Improving a Minibinder Against a Bacterial Peroxiredoxin, One Candidate at a Time

The target is a thioredoxin-dependent peroxiredoxin from bacteria, an enzyme that breaks down peroxides; the sequence shown may be one domain of it.

Target sequence: MDKVQPITCVATSDLTVNIPDTQGRNIVLYFYPKDATPGCTTEGQDFRDNHQAFVDANSVIYGVSKDDLAKHEKFKAKQEFPFELIADTEGELCEAFGVWQLKKFMGKEYMGIVRSTFVIDANGNVLKSWDKVKVKGHVDEVLAFVKTL

The binder is a 94-residue minibinder made of helices.

Starting binder sequence: GNKDYELVLDFLEKVKEEMKQYLATGIENKLSKMVKDIYKAIDEAYEKVKNGEMSKEELLDLMQDFQDFFDHFYDQFPKSAHLAKKVLDVLENN

Here is the predicted structure of the unmutated complex.
Amino acid sequence: MDKVQPITCVATSDLTVNIPDTQGRNIVLYFYPKDATPGCTTEGQDFRDNHQAFVDANSVIYGVSKDDLAKHEKFKAKQEFPFELIADTEGELCEAFGVWQLKKFMGKEYMGIVRSTFVIDANGNVLKSWDKVKVKGHVDEVLAFVKTL
Amino acid sequence: GNKDYELVLDFLEKVKEEMKQYLATGIENKLSKMVKDIYKAIDEAYEKVKNGEMSKEELLDLMQDFQDFFDHFYDQFPKSAHLAKKVLDVLENN
């Protein structure tokens, strides 16, 4: 995917999120399996702990999973995330970004969100993506990239 | 070194115990069928780890796969999800 078609999403804080961003910021869009789980909590905390640096780099962060808004609001509040979570309950955004995939584990298959991150400019161009993300060190890599923009 | 292998072996044993308990409930669905096969595949992984047949990088990849799987199936395997994170944290800091 080189360019994102415009899409409108429902997010925490009673917000509607437009992708690409109508305010001229870069979007850091990260996809994760499920709210309030150990890996997903760590990933969110890493983005939270670096949030000001992303703001300084003209970037807005959105986290995406298929959890509903109520679960997202609870997760955001408990972890004190300064960014919004998109409730992709019907999977439209996950499908558009190709992150809802048949995953393999120990010779078995299941459908799930592949932990991924995309940096999207205000024109909808995908400037960089990370697939099959390992959480350790990932946010530092994303931040280093957005600082080059 | 040797502590990494022992840590992963202990993890695999505890995962098998939680999976055994899940299957013992008598539940029959897509996940339970998959878990029966995963349970057997864990035995193969256990032997590879025990015999020193996995590099540090391969252990980290294995643990990342477990973390992703148990994050996805957290409702069914919460103990294994938390243990996977702990093991992965230790391996990553060695």

Everything reported here about structure and binding was calculated by computer; none of it was measured in a laboratory.

The site on the target has two parts. One is a strand region with greasy and aromatic residues, F105, M106 and Y110, set among the lysines K103 and K108. The other is formed by loops and a helix start, with K34, T37, P38, G39 and C40, and R115 and K134 nearby. In the starting model, the binder's helix 2 (M34 to I42) covers the strand region. Its helix 3 (D61 to H72) runs across both parts, and the following loop and helix 4 reach K34, P38 and K136.

Each candidate below changes the current lead, which is at first the starting binder. Substituted positions are always the binder's.

1. The first candidate carried F to W at position 66, in helix 3. Computed binding went down, and the lead stayed as it was. Binder F66 packed against target F105 and M106, and W66 touched the same two residues. The contacts therefore do not explain the drop; the larger ring system may simply have fitted less well.

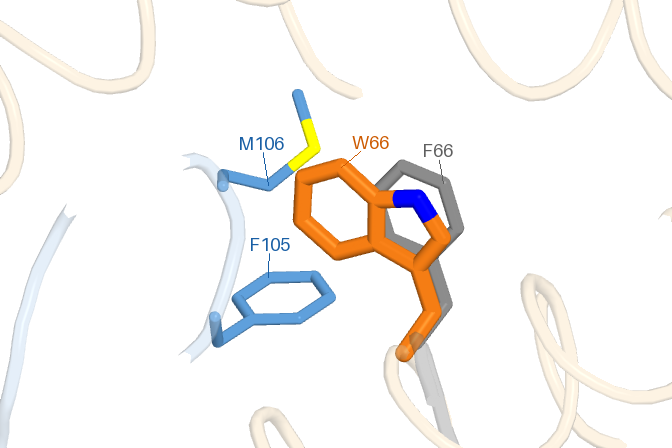
Close-up of F to W at position 66 near target F105 and M106, with the old side chain gray, the new one orange and the target's residues blue. Throughout, dashed lines are the polar contacts of just the one model drawn; only those that persist from model to model count as bonds in the text.

2. The next candidate had M to I at position 34, in helix 2. This too sent computed binding down, so M34 was kept. The methionine had rested on target K108 and Y110, whereas I34 kept only K108. Isoleucine is shorter and branched, which probably limited its reach to the tyrosine.

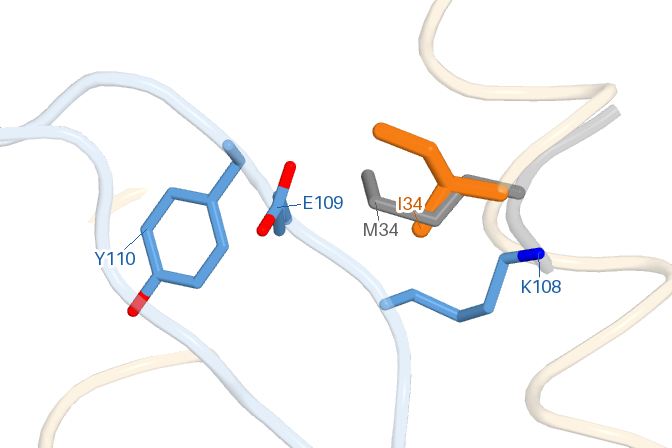
Close-up of M to I at position 34 near target K108, E109 and Y110.

3. Two substitutions in the loop after helix 3 came together: F to L at position 73 and D to W at position 75. Down went computed binding, and neither was kept. F73 had packed on target Y110 and D75 had formed a salt bridge with target K34; L73 and W75 made no lasting contact with the target. Losing the charge pairing with K34 may have contributed, but the pair cannot be separated.

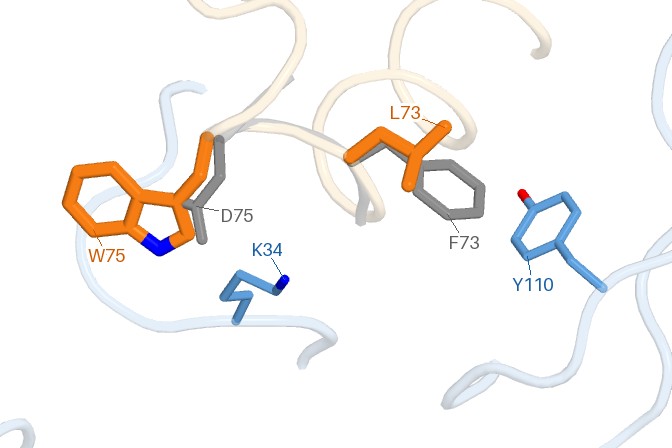
Close-up of D to W at position 75 and F to L at position 73 near target K34 and Y110.

4. Helix 3 was changed at neighboring positions, with Q to L at 64 and D to T at 65. Computed binding stayed level, and the lead was unchanged. L64 still packed on target K134 and T65 still packed on target F105, which fits the flat result. Elsewhere, binder D68 swapped its salt bridge from target R115 to target K103, one positive partner for another.

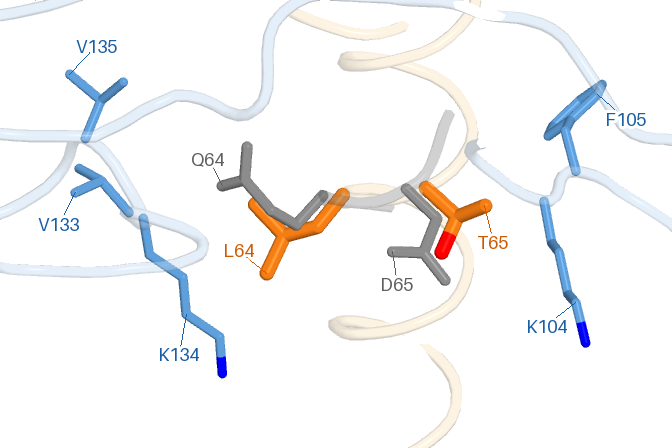
Close-up of Q to L at position 64 and D to T at position 65 near target K104, F105, V133, K134 and V135.

5. This candidate combined Q to L at position 67 with D to E at position 71, both in helix 3. Computed binding went up, and both substitutions were carried forward. Q67 had packed on target G39, while L67 had no steady contact. E71 kept nearly all that D71 had: hydrogen bonds to target T37 and to the backbone of G39 and C40, and a salt bridge with R115. It gave up only its packing on C40. Nearby, binder Y74 now packed on target K34 and K85 on G39. Glutamate's extra length may have suited this pocket, but the gain belongs to the pair.

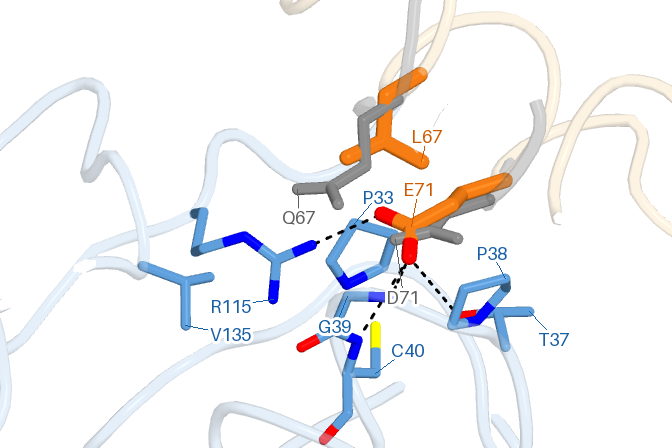
Close-up of D to E at position 71 and Q to L at position 67 near target P33, T37, P38, G39, C40, R115 and V135.

6. Position 34 was revisited with M to F. Computed binding went down, and M34 remained in the lead. On paper the interface had grown: F34 packed on target F105, K108, E109 and Y110, where the methionine in this lead had touched only K108. The contacts do not account for the loss, a reminder that more touching is not always better.

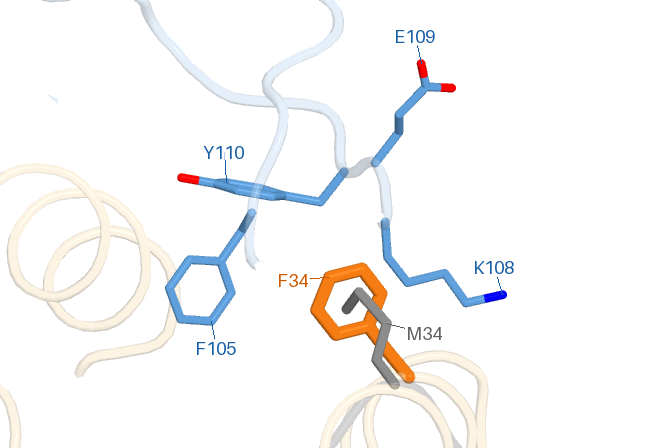
Close-up of M to F at position 34 near target F105, K108, E109 and Y110.

7. Here E to D at position 71 was paired with E to Q at position 92, in helix 4. The result was a fall in computed binding, and E stayed at both positions. D71 held on to target T37, the backbone of G39 and the salt bridge with R115, but lost the hydrogen bond to the backbone of C40. Q92 kept its contacts with target K136, though without the negative charge. The shorter acid at 71 may have reached less well, but E92Q could share the blame.

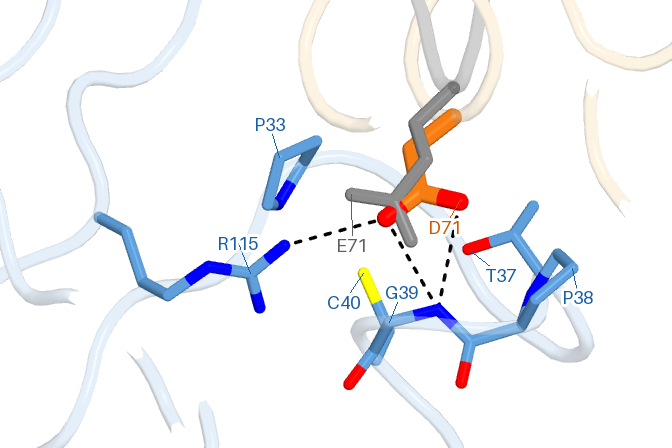
Close-up of E to D at position 71 near target P33, T37, P38, G39, C40 and R115.

8. A single small trim followed, I to V at position 42 in helix 2. Computed binding neither rose nor fell, and I42 was retained. Both side chains only grazed target M106, so removing one carbon from a greasy residue at this edge probably cost little.

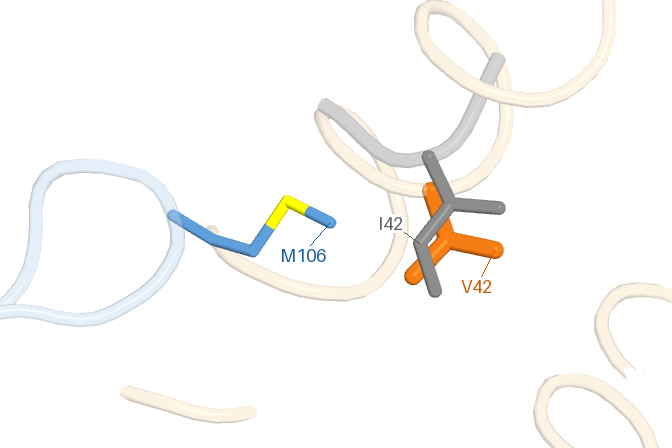
Close-up of I to V at position 42 near target M106.

9. L to F at position 62 in helix 3 was tested alongside H to S at position 82 in helix 4. It made no real difference to computed binding, and the lead did not change. F62, like L62, only skimmed target M106. H82 had packed on target P38, and the smaller S82 kept just a light touch. The salt bridge between binder D75 and target K34 was also missing from this model, without a visible penalty.

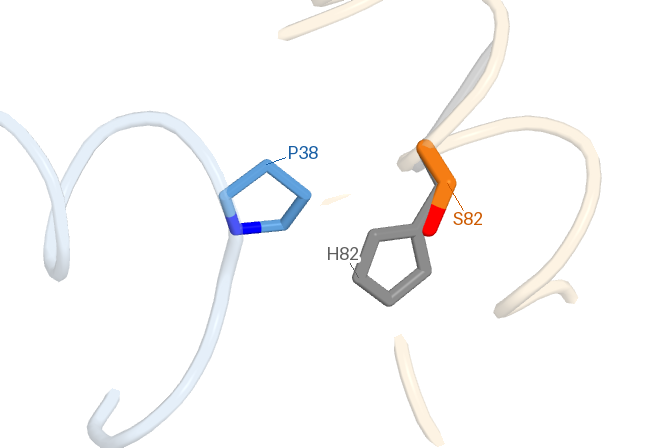
Close-up of H to S at position 82 near target P38.

10. Position 64 in helix 3 came up again, this time as Q to H alone. Computed binding went up, and H64 joined the lead. Q64 had made only slight contact with target K134, while H64 packed firmly against it. Binder D68 gained a hydrogen bond to target Y110, and H72 now packed on target P33 and K103. The histidine ring may offer the lysine a better surface than glutamine did.

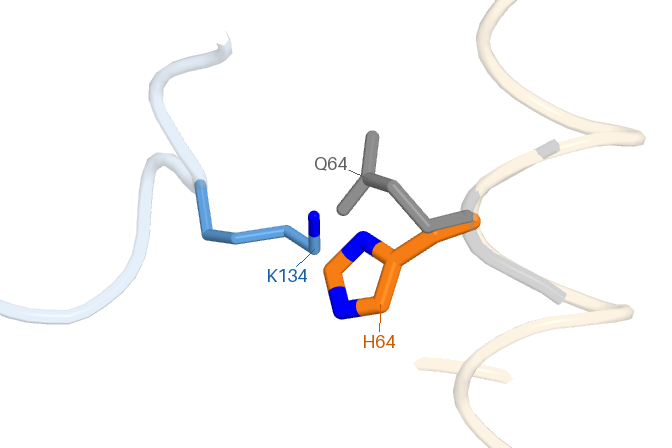
Close-up of Q to H at position 64 near target K134.

11. The next candidate replaced an acid with a greasy residue, D to M at position 68. Computed binding went down, so D68 stayed. The aspartate had formed a salt bridge with target K103 and a hydrogen bond to target Y110. M68 made neither, and packed on target P33 instead. An uncharged side chain cannot pair with a lysine, which likely explains the loss.

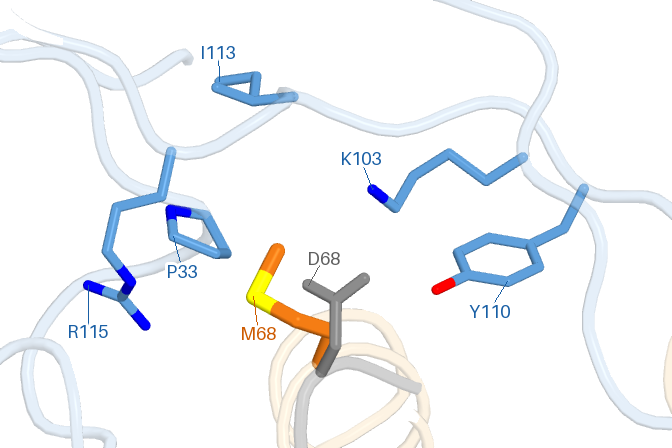
Close-up of D to M at position 68 near target P33, K103, Y110, I113 and R115.

12. At position 71, E was exchanged for W. Computed binding went down sharply, and E71 was kept. Gone were the hydrogen bonds to target T37 and to the backbone of G39 and C40, along with the salt bridge to R115. W71 packed on target P33 and G39, and several neighboring contacts with K34, P38 and G39 disappeared. Tryptophan's bulk and lack of charge probably made it a poor stand-in for an acid here.

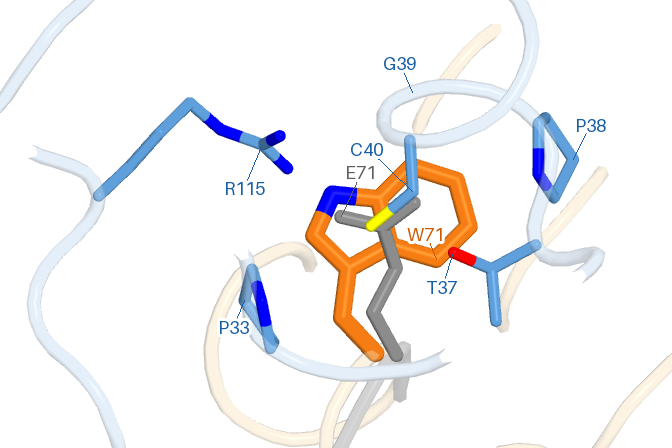
Close-up of E to W at position 71 near target P33, T37, P38, G39, C40 and R115.

13. Two aromatics in helix 3 were cut down together, F to L at position 66 and F to V at position 69. There was a steep drop in computed binding, and both phenylalanines stayed. L66 kept target F105 but lost M106, while V69 still touched F105 and Y110. The wider change was in helix 2, where M34 lost its packing on target K108 and D37 its salt bridge with that lysine. The smaller side chains may have let the helices settle differently; which one mattered more is unknown.

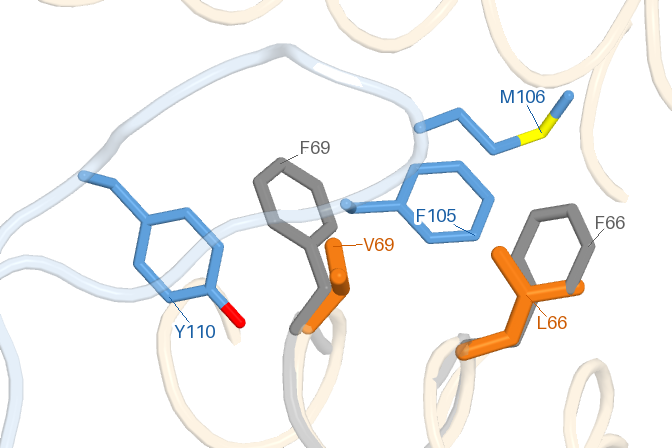
Close-up of F to V at position 69 and F to L at position 66 near target F105, M106 and Y110.

14. This candidate joined M to V at position 34 with Y to E at position 74, in the loop. Computed binding went down by a large margin, and neither was adopted. V34 only brushed target K108 and E109, where M34 had packed on K108 and Y110. E74 kept target T37 but lost K34 and P38, both of which Y74 had covered. Less packing surface at both positions is the likely cause, with the shares unresolved.

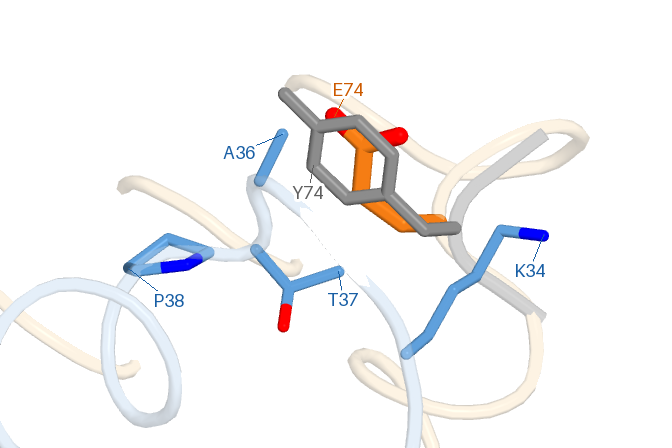
Close-up of Y to E at position 74 near target K34, A36, T37 and P38.

15. In helix 4, K was changed to P at position 85. Down went computed binding again, and K85 was retained. P85 still packed on target P38 but no longer on G39. Binder E71 lost its hydrogen bond to target T37, and A81 its packing on P38. Proline tends to disrupt helices, so a disturbed helix 4 is a reasonable suspect.

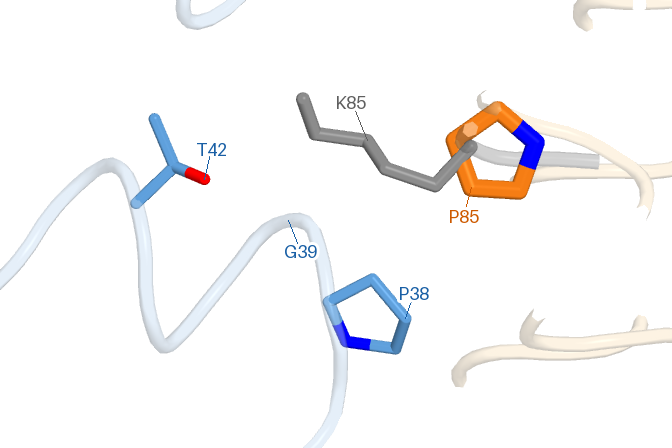
Close-up of K to P at position 85 near target P38, G39 and T42.

16. The final candidate combined H to Y at position 72, at the end of helix 3, with D to M at position 75. Computed binding went down, leaving the lead intact. H72 had packed on target P33, K103, Y110 and G112 and hydrogen-bonded to the backbone of I113. Y72 kept Y110 and G112 and added W100, but lost the rest. M75 made no steady contact, so the salt bridge to target K34 was gone. Lost polar contacts may explain the fall, though not which substitution was responsible.

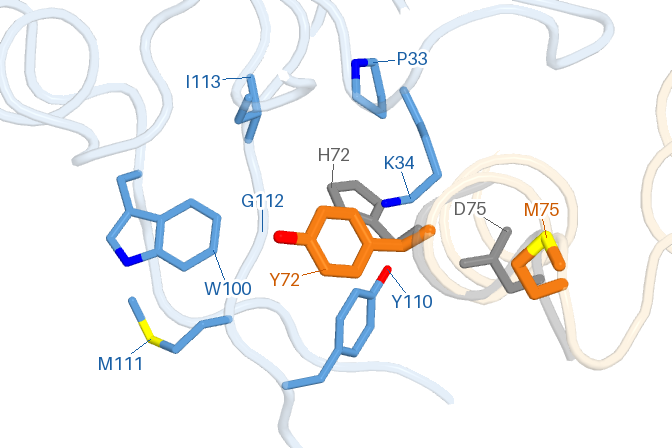
Close-up of H to Y at position 72 and D to M at position 75 near target P33, K34, W100, Y110, M111, G112 and I113.

The best design overall was therefore the starting binder with three substitutions: Q to H at position 64, Q to L at position 67 and D to E at position 71. Its computed binding was far above that of the start, and its predicted interface is a confident one.

Final binder sequence: GNKDYELVLDFLEKVKEEMKQYLATGIENKLSKMVKDIYKAIDEAYEKVKNGEMSKEELLDLMHDFLDFFEHFYDQFPKSAHLAKKVLDVLENN

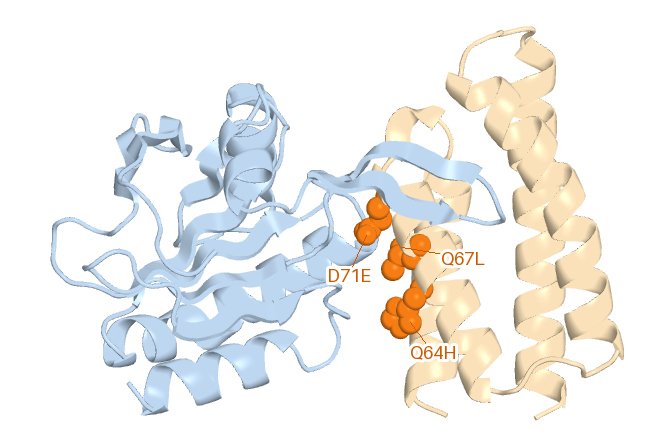
The whole final complex, with the target pale blue, the binder pale orange and the side chains that differ from the start shown as orange spheres.

What does this target want from a binder? The predictions favor acids where its positive and polar groups gather. At binder position 71, glutamate serves target T37, R115 and the backbone of G39 and C40. Tryptophan there was far worse, and aspartate looked weaker, though only in paired tests. At position 68, aspartate answers target K103 and Y110, and methionine did not replace it.

Against the greasy strand region, the predictions favor keeping phenylalanine at 66 and 69. Tryptophan at 66 lowered computed binding, and trimming both rings together lowered it much more. Position 34 favors methionine: isoleucine and phenylalanine each did worse alone, and valine did worse alongside a second change. Position 42 tolerates a slightly smaller greasy residue.

Near target K134, histidine at 64 is favored over glutamine. Around target K34 and P38, tyrosine at 74 and aspartate at 75 look useful, but they were only tested in company, and the salt bridge from 75 was once lost at no cost. Leucine at 67 arrived with glutamate at 71, so its own worth is unproven.

The predictions advise against proline at 85 in helix 4, against greasy replacements for the acids at 68 and 71, and against judging a substitution by its number of contacts alone.